A nanobody against an AraC-type arabinose-binding domain

The binder covers a largely hydrophobic surface, formed by β-strands and their neighbouring loops, on an AraC-type arabinose-binding/dimerisation domain-containing protein from Saccharomonospora. All structures and outcomes here come from computational prediction, and none is a laboratory measurement.

Target sequence: MSRGPHRELLVLDAGESRDYEPDAWAGLLVVVATGELELETVHGQRQRFAHGSVLTLAGLPLRALRASAPTTLITVGLR

Starting nanobody sequence: EVQLQESGGGLVQAGGSLRLSCAASGSTSRIIIMGWYRQAPGKQREVVAVITRGGSTYYVDSVKGRFTISRDNAKNTVYLQMNSLKPEDTAVYYCNVNLRGELPSHEWGKGTLVTVSS

Co-folded model of the target and the binder:
């Protein structure tokens, strides 16, 4: 049987920050399943996305991803 | 700029079905994801289902097997077929989209109310 759509879990601890690596997000749908994801743009703006948010991160002018509380992301392949 | 119009809500008994529609207009060529979200009284808005331009889908666990999202790319319209409805599905349902190269908008329409009575 062929593999179905890939669905992966990514966990961010409270206070965790990650540099934005654009290639890591290519071709992915990102759902904030629990917690809250904060995106920081290259211009220093920050926007927060609570659980239930749906994102595509590829091609955005981002610097960092942050979580102030424990946060779980679900990634799903778009192809 | 994309304009969205939700429709299809109503009052239905548990076990019943409804079909929601959302038509997009304006700069629709940039739409890469269309989706349905819901907000019950006193709760945060949550994703229900999304569909990509290529047909890949995601459903929140509580609706899997009962709800089906589909889209008509020529009409830029997304549908949510809701079967086996439960009282806990009662909420205002909102359509939204993700645009290529942009963060999601925090702008939401009025939505369409779904009430499921026991």
């Amino acid at each position: 049987m062929s593999r179905g759509p890939h669905r992966e879990l990514l966990v961010l601890d409270a206070g965790e920050s990650r540099d934005y690596e654009p290639d890591a997000w290519a071709g992915l749908l990102v759902v904030v399943a629990t917690g809250e994801l904060e995106l920081e743009t290259v211009h220093g703006q920050r926007q927060r996305f609570a659980h239930g948010s749906v994102l595509t991160l590829a091609g955005l002018p981002l610097r960092a991803l942050r979580a102030s509380a424990p946060t779980t992301l679900i990634t799903v392949g778009l192809r | 700029e994309v304009q969205l119009q939700e429709s299809g809500g109503g009052l239905v008994q548990a076990g019943g079905s409804l079909r929601l529609s959302c038509a997009a207009s304006g700069s629709t060529s940039r739409i890469i994801i269309m989706g349905w979200y819901r907000q019950a009284p006193g709760k945060q808005r949550e994703v229900v289902a999304v569909i990509t331009r290529g047909g890949s889908t995601y459903y929140v666990d509580s609706v899997k097997g009962r709800f089906t999202i589909s889209r008509d790319n020529a009409k830029n319209t997304v549908y949510l077929q809701m079967n086996s409805l439960k009282p806990e599905d009662t909420a205002v349902y909102y359509c939204n989209v993700n645009l290529r190269g942009e963060l999601p908008s925090h702008e939401w329409g009025k939505g369409t109310l779904v009430t499921v009575s026991s």

Residues are numbered sequentially along each chain, without an antibody numbering scheme. Initially, the binder's CDR1 lies against target L29 and T56, CDR2 against target L29, V31, V54 and L78, and CDR3 against target Q47, F49, V54 and L55. Its framework also reaches target R7, H51, G52 and V54. Every mutation is in the binder, and each design is compared with the parent, the best design so far.

1. T57E and Y58F alter CDR2, and E102P alters CDR3. T57 has no lasting target contact, Y58 rests on target V31, and E102 grazes target L60. Here the three mutations keep predicted binding about steady, and the parent stays. F58 reaches target R7, V31 and V76, while E57 and P102 make little or no contact. Binder L103 and P104 gain contacts as I32, Y37 and V47 lose some, so the changes may cancel.

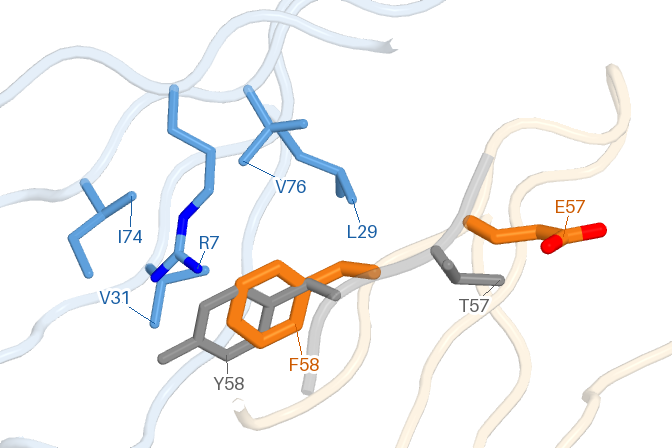
Y58F and T57E near target R7, V31 and V76, with old side chains gray, new ones orange and target residues blue. Throughout, dashed lines are the polar contacts of just the one model drawn; only those that persist from model to model count as bonds in the text.

2. Y58A cuts the CDR2 ring that rests on target V31 down to a methyl group. This mutation is predicted to worsen binding sharply and is dropped. The model finds no reliable placement for the binder. Alanine probably leaves bare a hydrophobic patch that either aromatic ring can cover.

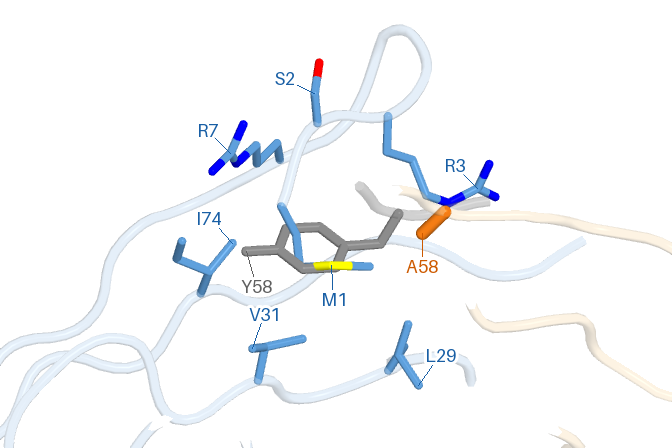
Y58A with target R7, L29, V31 and I74.

3. Y58R, N98S and E102Y replace the ring on target V31, a CDR3 asparagine that hydrogen-bonds to the backbone of target V54, and the glutamate grazing target L60. Together they are strongly affinity-reducing in the prediction and are discarded. No dependable complex emerges. Arginine seems a poor match for a nonpolar patch beside the positive target R7, but the three effects cannot be separated.

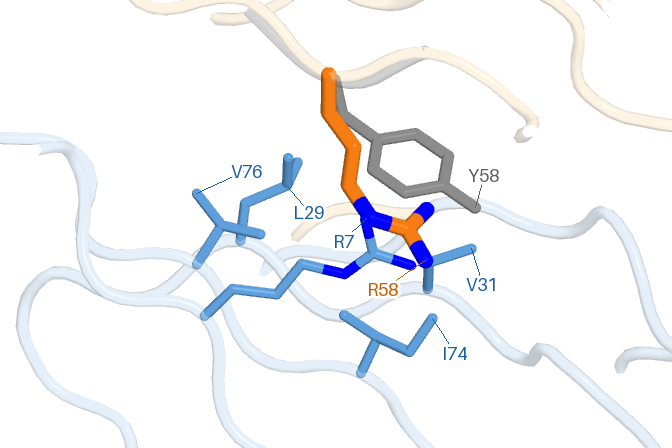
Y58R laid onto the earlier pose, near target R7, V31 and V76.

4. I33V removes one methyl group from a CDR1 residue touching target L29 and T56. The variant is predicted to bind more avidly than the parent, and it becomes the new parent. V33 keeps only target L29, while binder V50 loses that same residue and binder L103 loses target Q47. These losses do not explain the gain, though a smaller side chain may let the binder settle more comfortably.

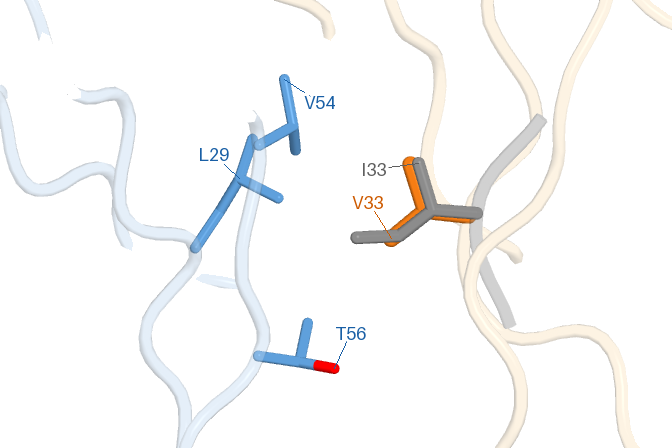
I33V beside target L29, V54 and T56.

5. P104M replaces a CDR3 proline nestled against target F49 and L55. If you make this mutation, predicted binding goes down, so proline stays. M104 keeps both contacts and adds target S53, and binder E102 and L103 gain contacts too. Proline restricts the backbone, so its value may lie in shaping the loop, which extra contacts need not make up for.

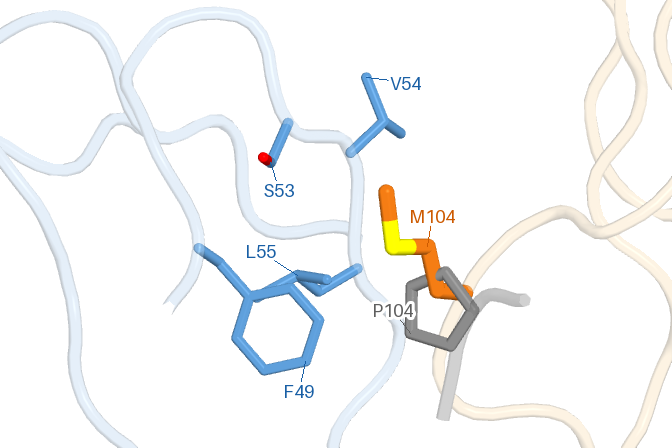
P104M beside target F49, S53 and L55.

6. I32L moves the branch point of a CDR1 side chain lying against target T56. Here the mutation leaves predicted binding about level and is not kept. L32 touches the same threonine, suggesting that the exact shape of this nonpolar side chain matters little.

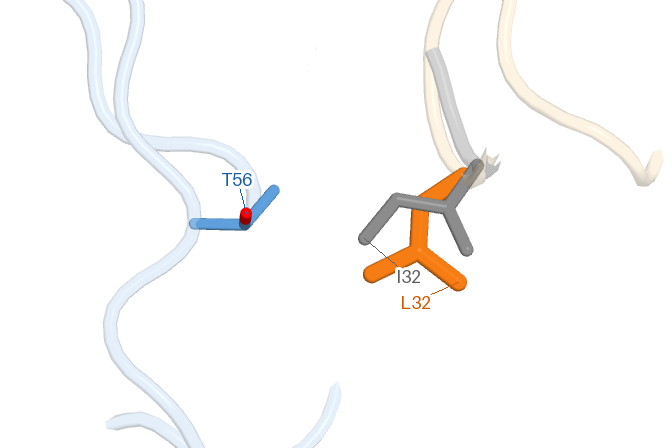
I32L beside target T56.

7. Consider H106Y in CDR3, where the parent's histidine leans on target F49 and hydrogen-bonds to target Q47. It improves predicted binding and is carried forward. Y106 keeps target F49 and trades the Q47 bond for one to the backbone of target V54. Elsewhere, binder D61, E102 and L103 engage target R7, P61 and L39 respectively, while binder I32, Y37 and V47 lose contacts. Tyrosine probably suits this site because its ring covers nonpolar surface while its hydroxyl can reach a strand's backbone.

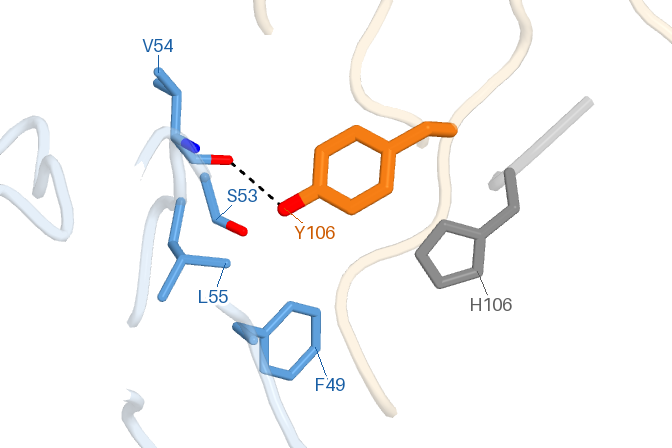
H106Y near target F49, V54 and L55, with the old binder laid onto the new pose.

8. Y59D puts a negative charge at a CDR2 position that only brushes target R7. In the modelled complex the change is affinity-neutral, and the parent stands. D59 forms a salt bridge and a backbone hydrogen bond with that arginine. Exposed charges give up favorable contact with water when they pair, which may explain the lack of benefit.

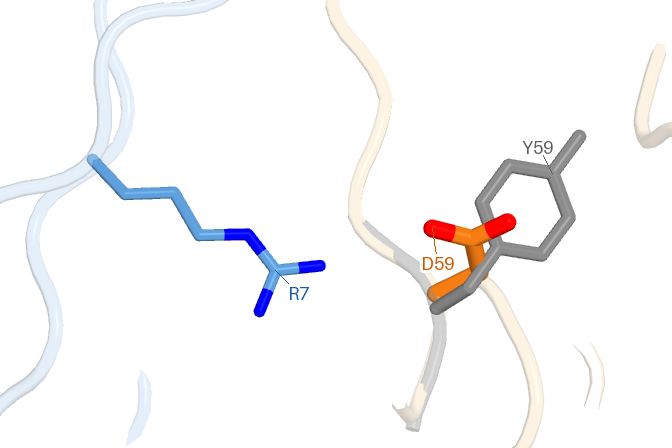
Y59D beside target R7.

9. Y58F, now alone, removes the hydroxyl from a ring that in this parent covers target V31, I74 and V76. The variant is expected to bind about as well as the parent and is not adopted. F58 covers the same three residues, so the ring appears to do the work and the hydroxyl seems dispensable.

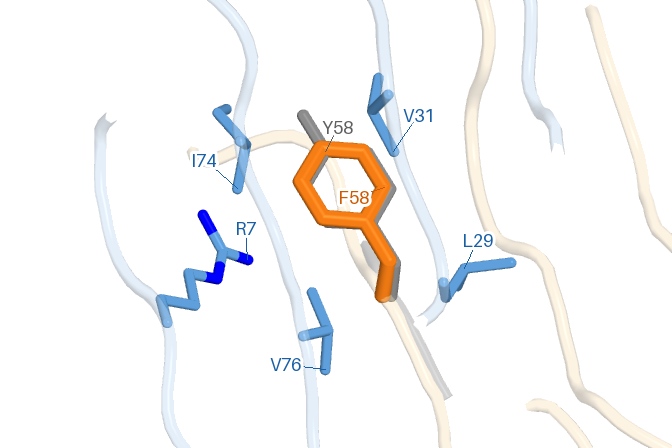
Y58F with target V31, I74 and V76.

10. V50E and Y58R put charges into CDR2 where it meets target L29 and V54 and the patch around target V31. Y106H undoes the tyrosine at target F49 and V54. If you make all three, predicted binding falls steeply, and the parent remains. The binder has no convincing docked position. Burying charges against nonpolar residues is a plausible cause, although losing Y106 probably contributes as well.

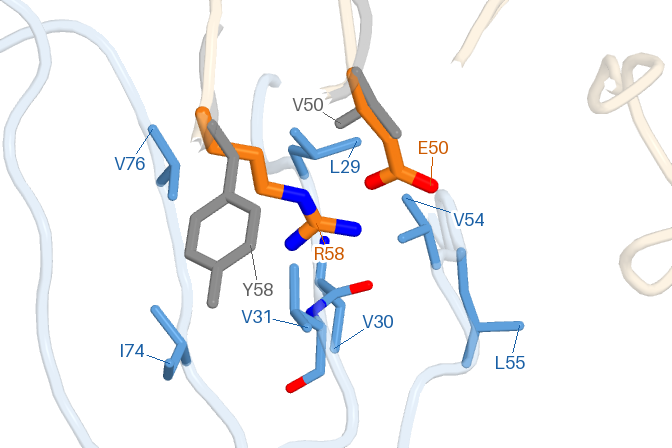
Y58R and V50E laid onto the earlier pose, near target L29, V31, V54 and I74.

11. E102L swaps the CDR3 glutamate resting against target P61 for a hydrophobic residue. Here the mutation lowers predicted binding and is set aside. L102 only skims target L60 and P61, so it apparently finds no pocket to fill. The looser contact is at best a partial explanation, since proline made only light contacts in design 1 without an overall cost.

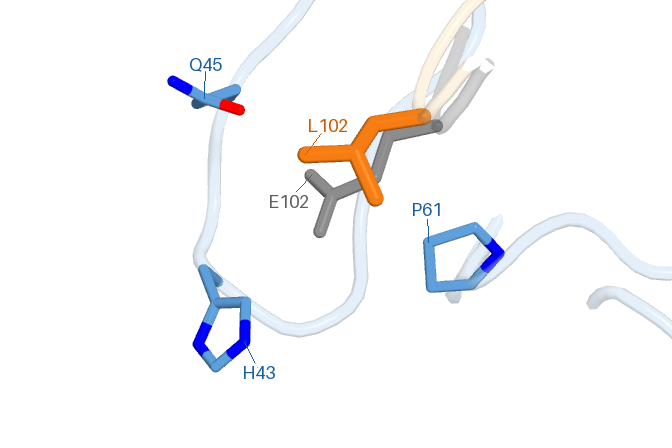
E102L near target H43, Q45 and P61.

12. Consider Y58F, E102L and Y106D, which change the residues lying on target V31, P61 and F49 respectively. The combination greatly worsens predicted binding and is rejected. The model cannot place the binder with confidence. Alone, Y58F is predicted to be neutral and E102L harmful. Aspartate probably deepens the loss by putting a short, charged side chain where a ring covered target F49, but it is not tested separately.

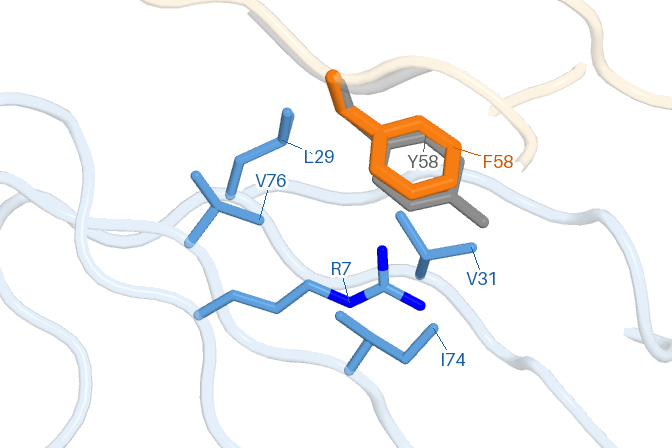
Y58F laid onto the earlier pose, near target V31, I74 and V76.

13. Y59A strips the ring from the CDR2 tyrosine that brushes target R7. The computed effect on affinity is neutral, and the parent is unchanged. A59 makes a backbone hydrogen bond to that arginine, as D59 did. With tyrosine, aspartate and alanine faring alike, this side chain seems to matter far less than its neighbour at position 58.

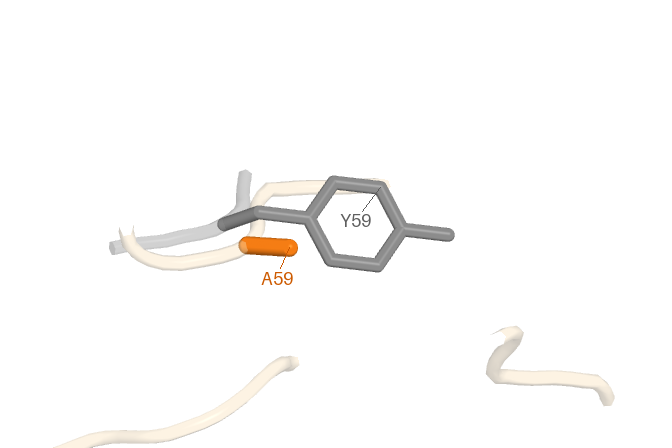
Y59A, with no target residue close enough to be drawn.

14. G101L adds a bulky side chain to a CDR3 glycine that has only a glancing contact with target L60. The variant is expected to bind far less avidly than the parent, so glycine stays. No trustworthy complex is predicted. Glycine can adopt backbone angles that are unfavorable for other residues, and the loop may need that freedom to position binder L103 and P104.

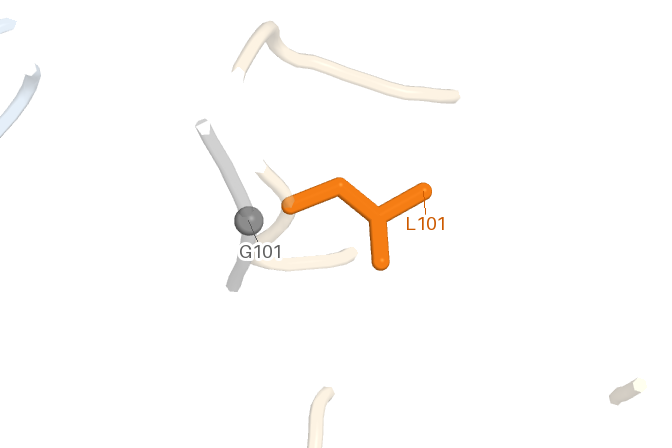
G101L, with no target residue near enough to appear.

15. L103R replaces the CDR3 leucine seated against target L39 and T41. If you make this mutation, predicted binding drops heavily, and leucine is retained. The model again fails to settle on a binding position. Leucine fits a compact, mostly nonpolar site, where arginine's longer side chain and charged tip are probably hard to accommodate.

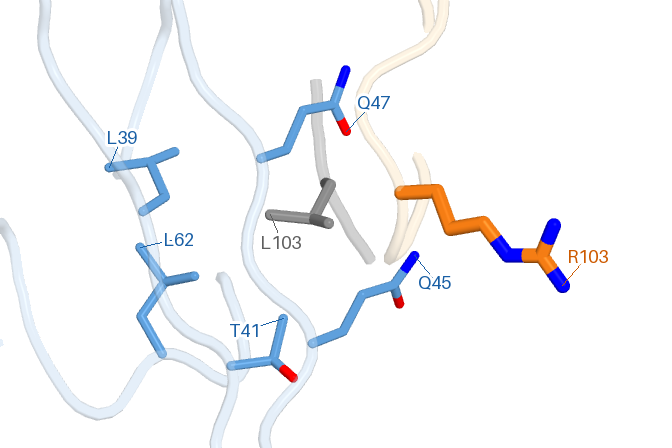
L103R laid onto the earlier pose, near target L39, T41 and Q47.

16. Y58F comes with E102D, which shortens the acid on target P61, and Y106H, which replaces the tyrosine at target F49 and V54. Y58 covers target V31, I74 and V76 beforehand. Here the set lowers predicted binding markedly and is not kept. F58 touches target R7 and V31, and D102 holds target P61, but H106 only grazes target V54 and L55. Losing the F49 contact and the backbone bond is a likely contributor, consistent with design 7, though E102D may share responsibility.

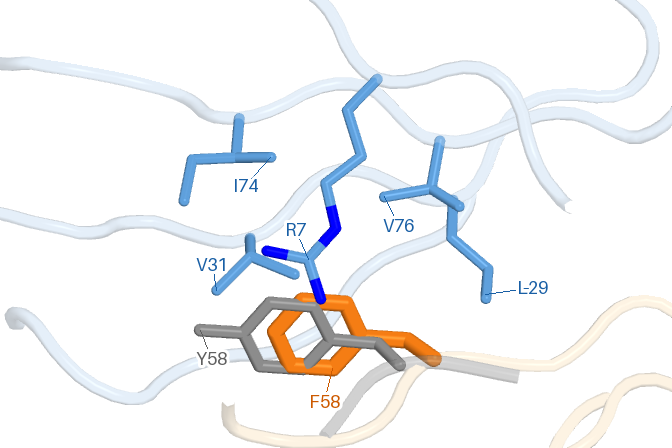
Y58F with target R7, V31, I74 and V76.

17. Consider Y58F, Y59D and N98L. The old residues respectively cover the patch around target V31, brush target R7 and hydrogen-bond to the backbone of target V54. The combination greatly improves predicted binding and becomes the parent. F58 contacts target R7, V31 and I74, D59 forms its salt bridge and backbone bond with target R7, and L98 lies against target L55. Binder S56 gains a hydrogen bond to the backbone of target R79, while binder V33 loses target L29. Both CDR2 mutations are predicted to be neutral alone, which suggests a role for the new leucine pairing. N98L is never tested alone, however, and the three may act together.

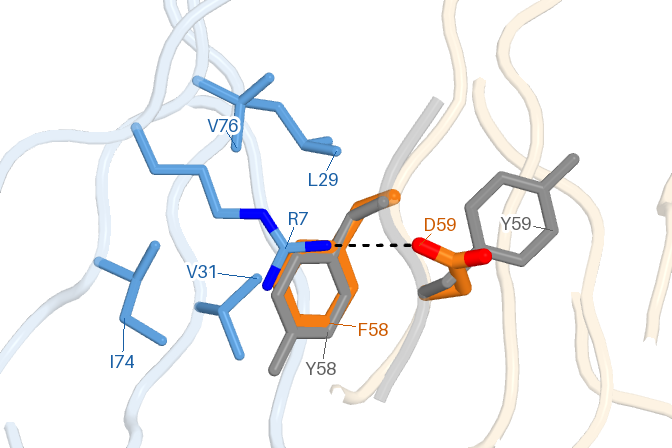
Y58F and Y59D near target R7, V31 and I74.

Design 17 is the best overall, carrying I33V, Y58F, Y59D, N98L and H106Y. Its interface is modelled with confidence, and it is predicted to bind far better than the starting nanobody.

Final sequence: EVQLQESGGGLVQAGGSLRLSCAASGSTSRIIVMGWYRQAPGKQREVVAVITRGGSTFDVDSVKGRFTISRDNAKNTVYLQMNSLKPEDTAVYYCNVLLRGELPSYEWGKGTLVTVSS

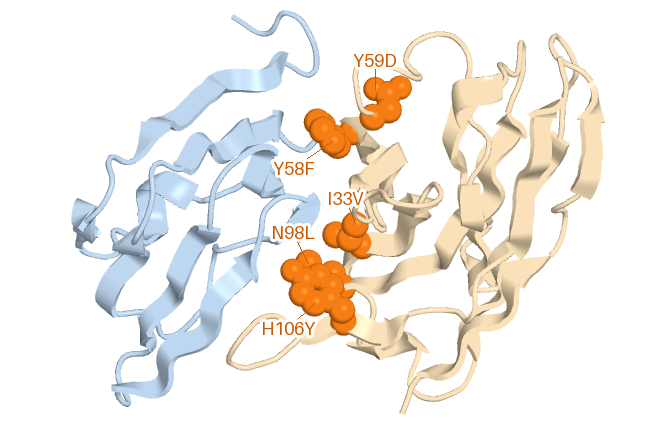
The final complex, with the target pale blue, the binder pale orange and side chains that differ from the start as orange spheres.

The predictions favor a binder that covers two hydrophobic regions of this target. One, around target V31 and I74, calls for an aromatic ring at binder position 58, either tyrosine or phenylalanine. The other spans target L39, F49, V54 and L55. It favors leucine at binder position 103, proline at 104 and a tyrosine at 106 that also hydrogen-bonds to the target backbone, with glycine at 101 probably allowing the loop its shape.

Around these, the predictions prefer valine to isoleucine at binder position 33 and glutamate to leucine at 102. Binder L98 against target L55 and binder D59 against target R7 are supported as part of the final combination. The changes to avoid are removing the ring at 58, replacing G101 or P104 with larger residues, and putting charges on the hydrophobic face, most clearly at 103 and probably at 50, 58 and 106.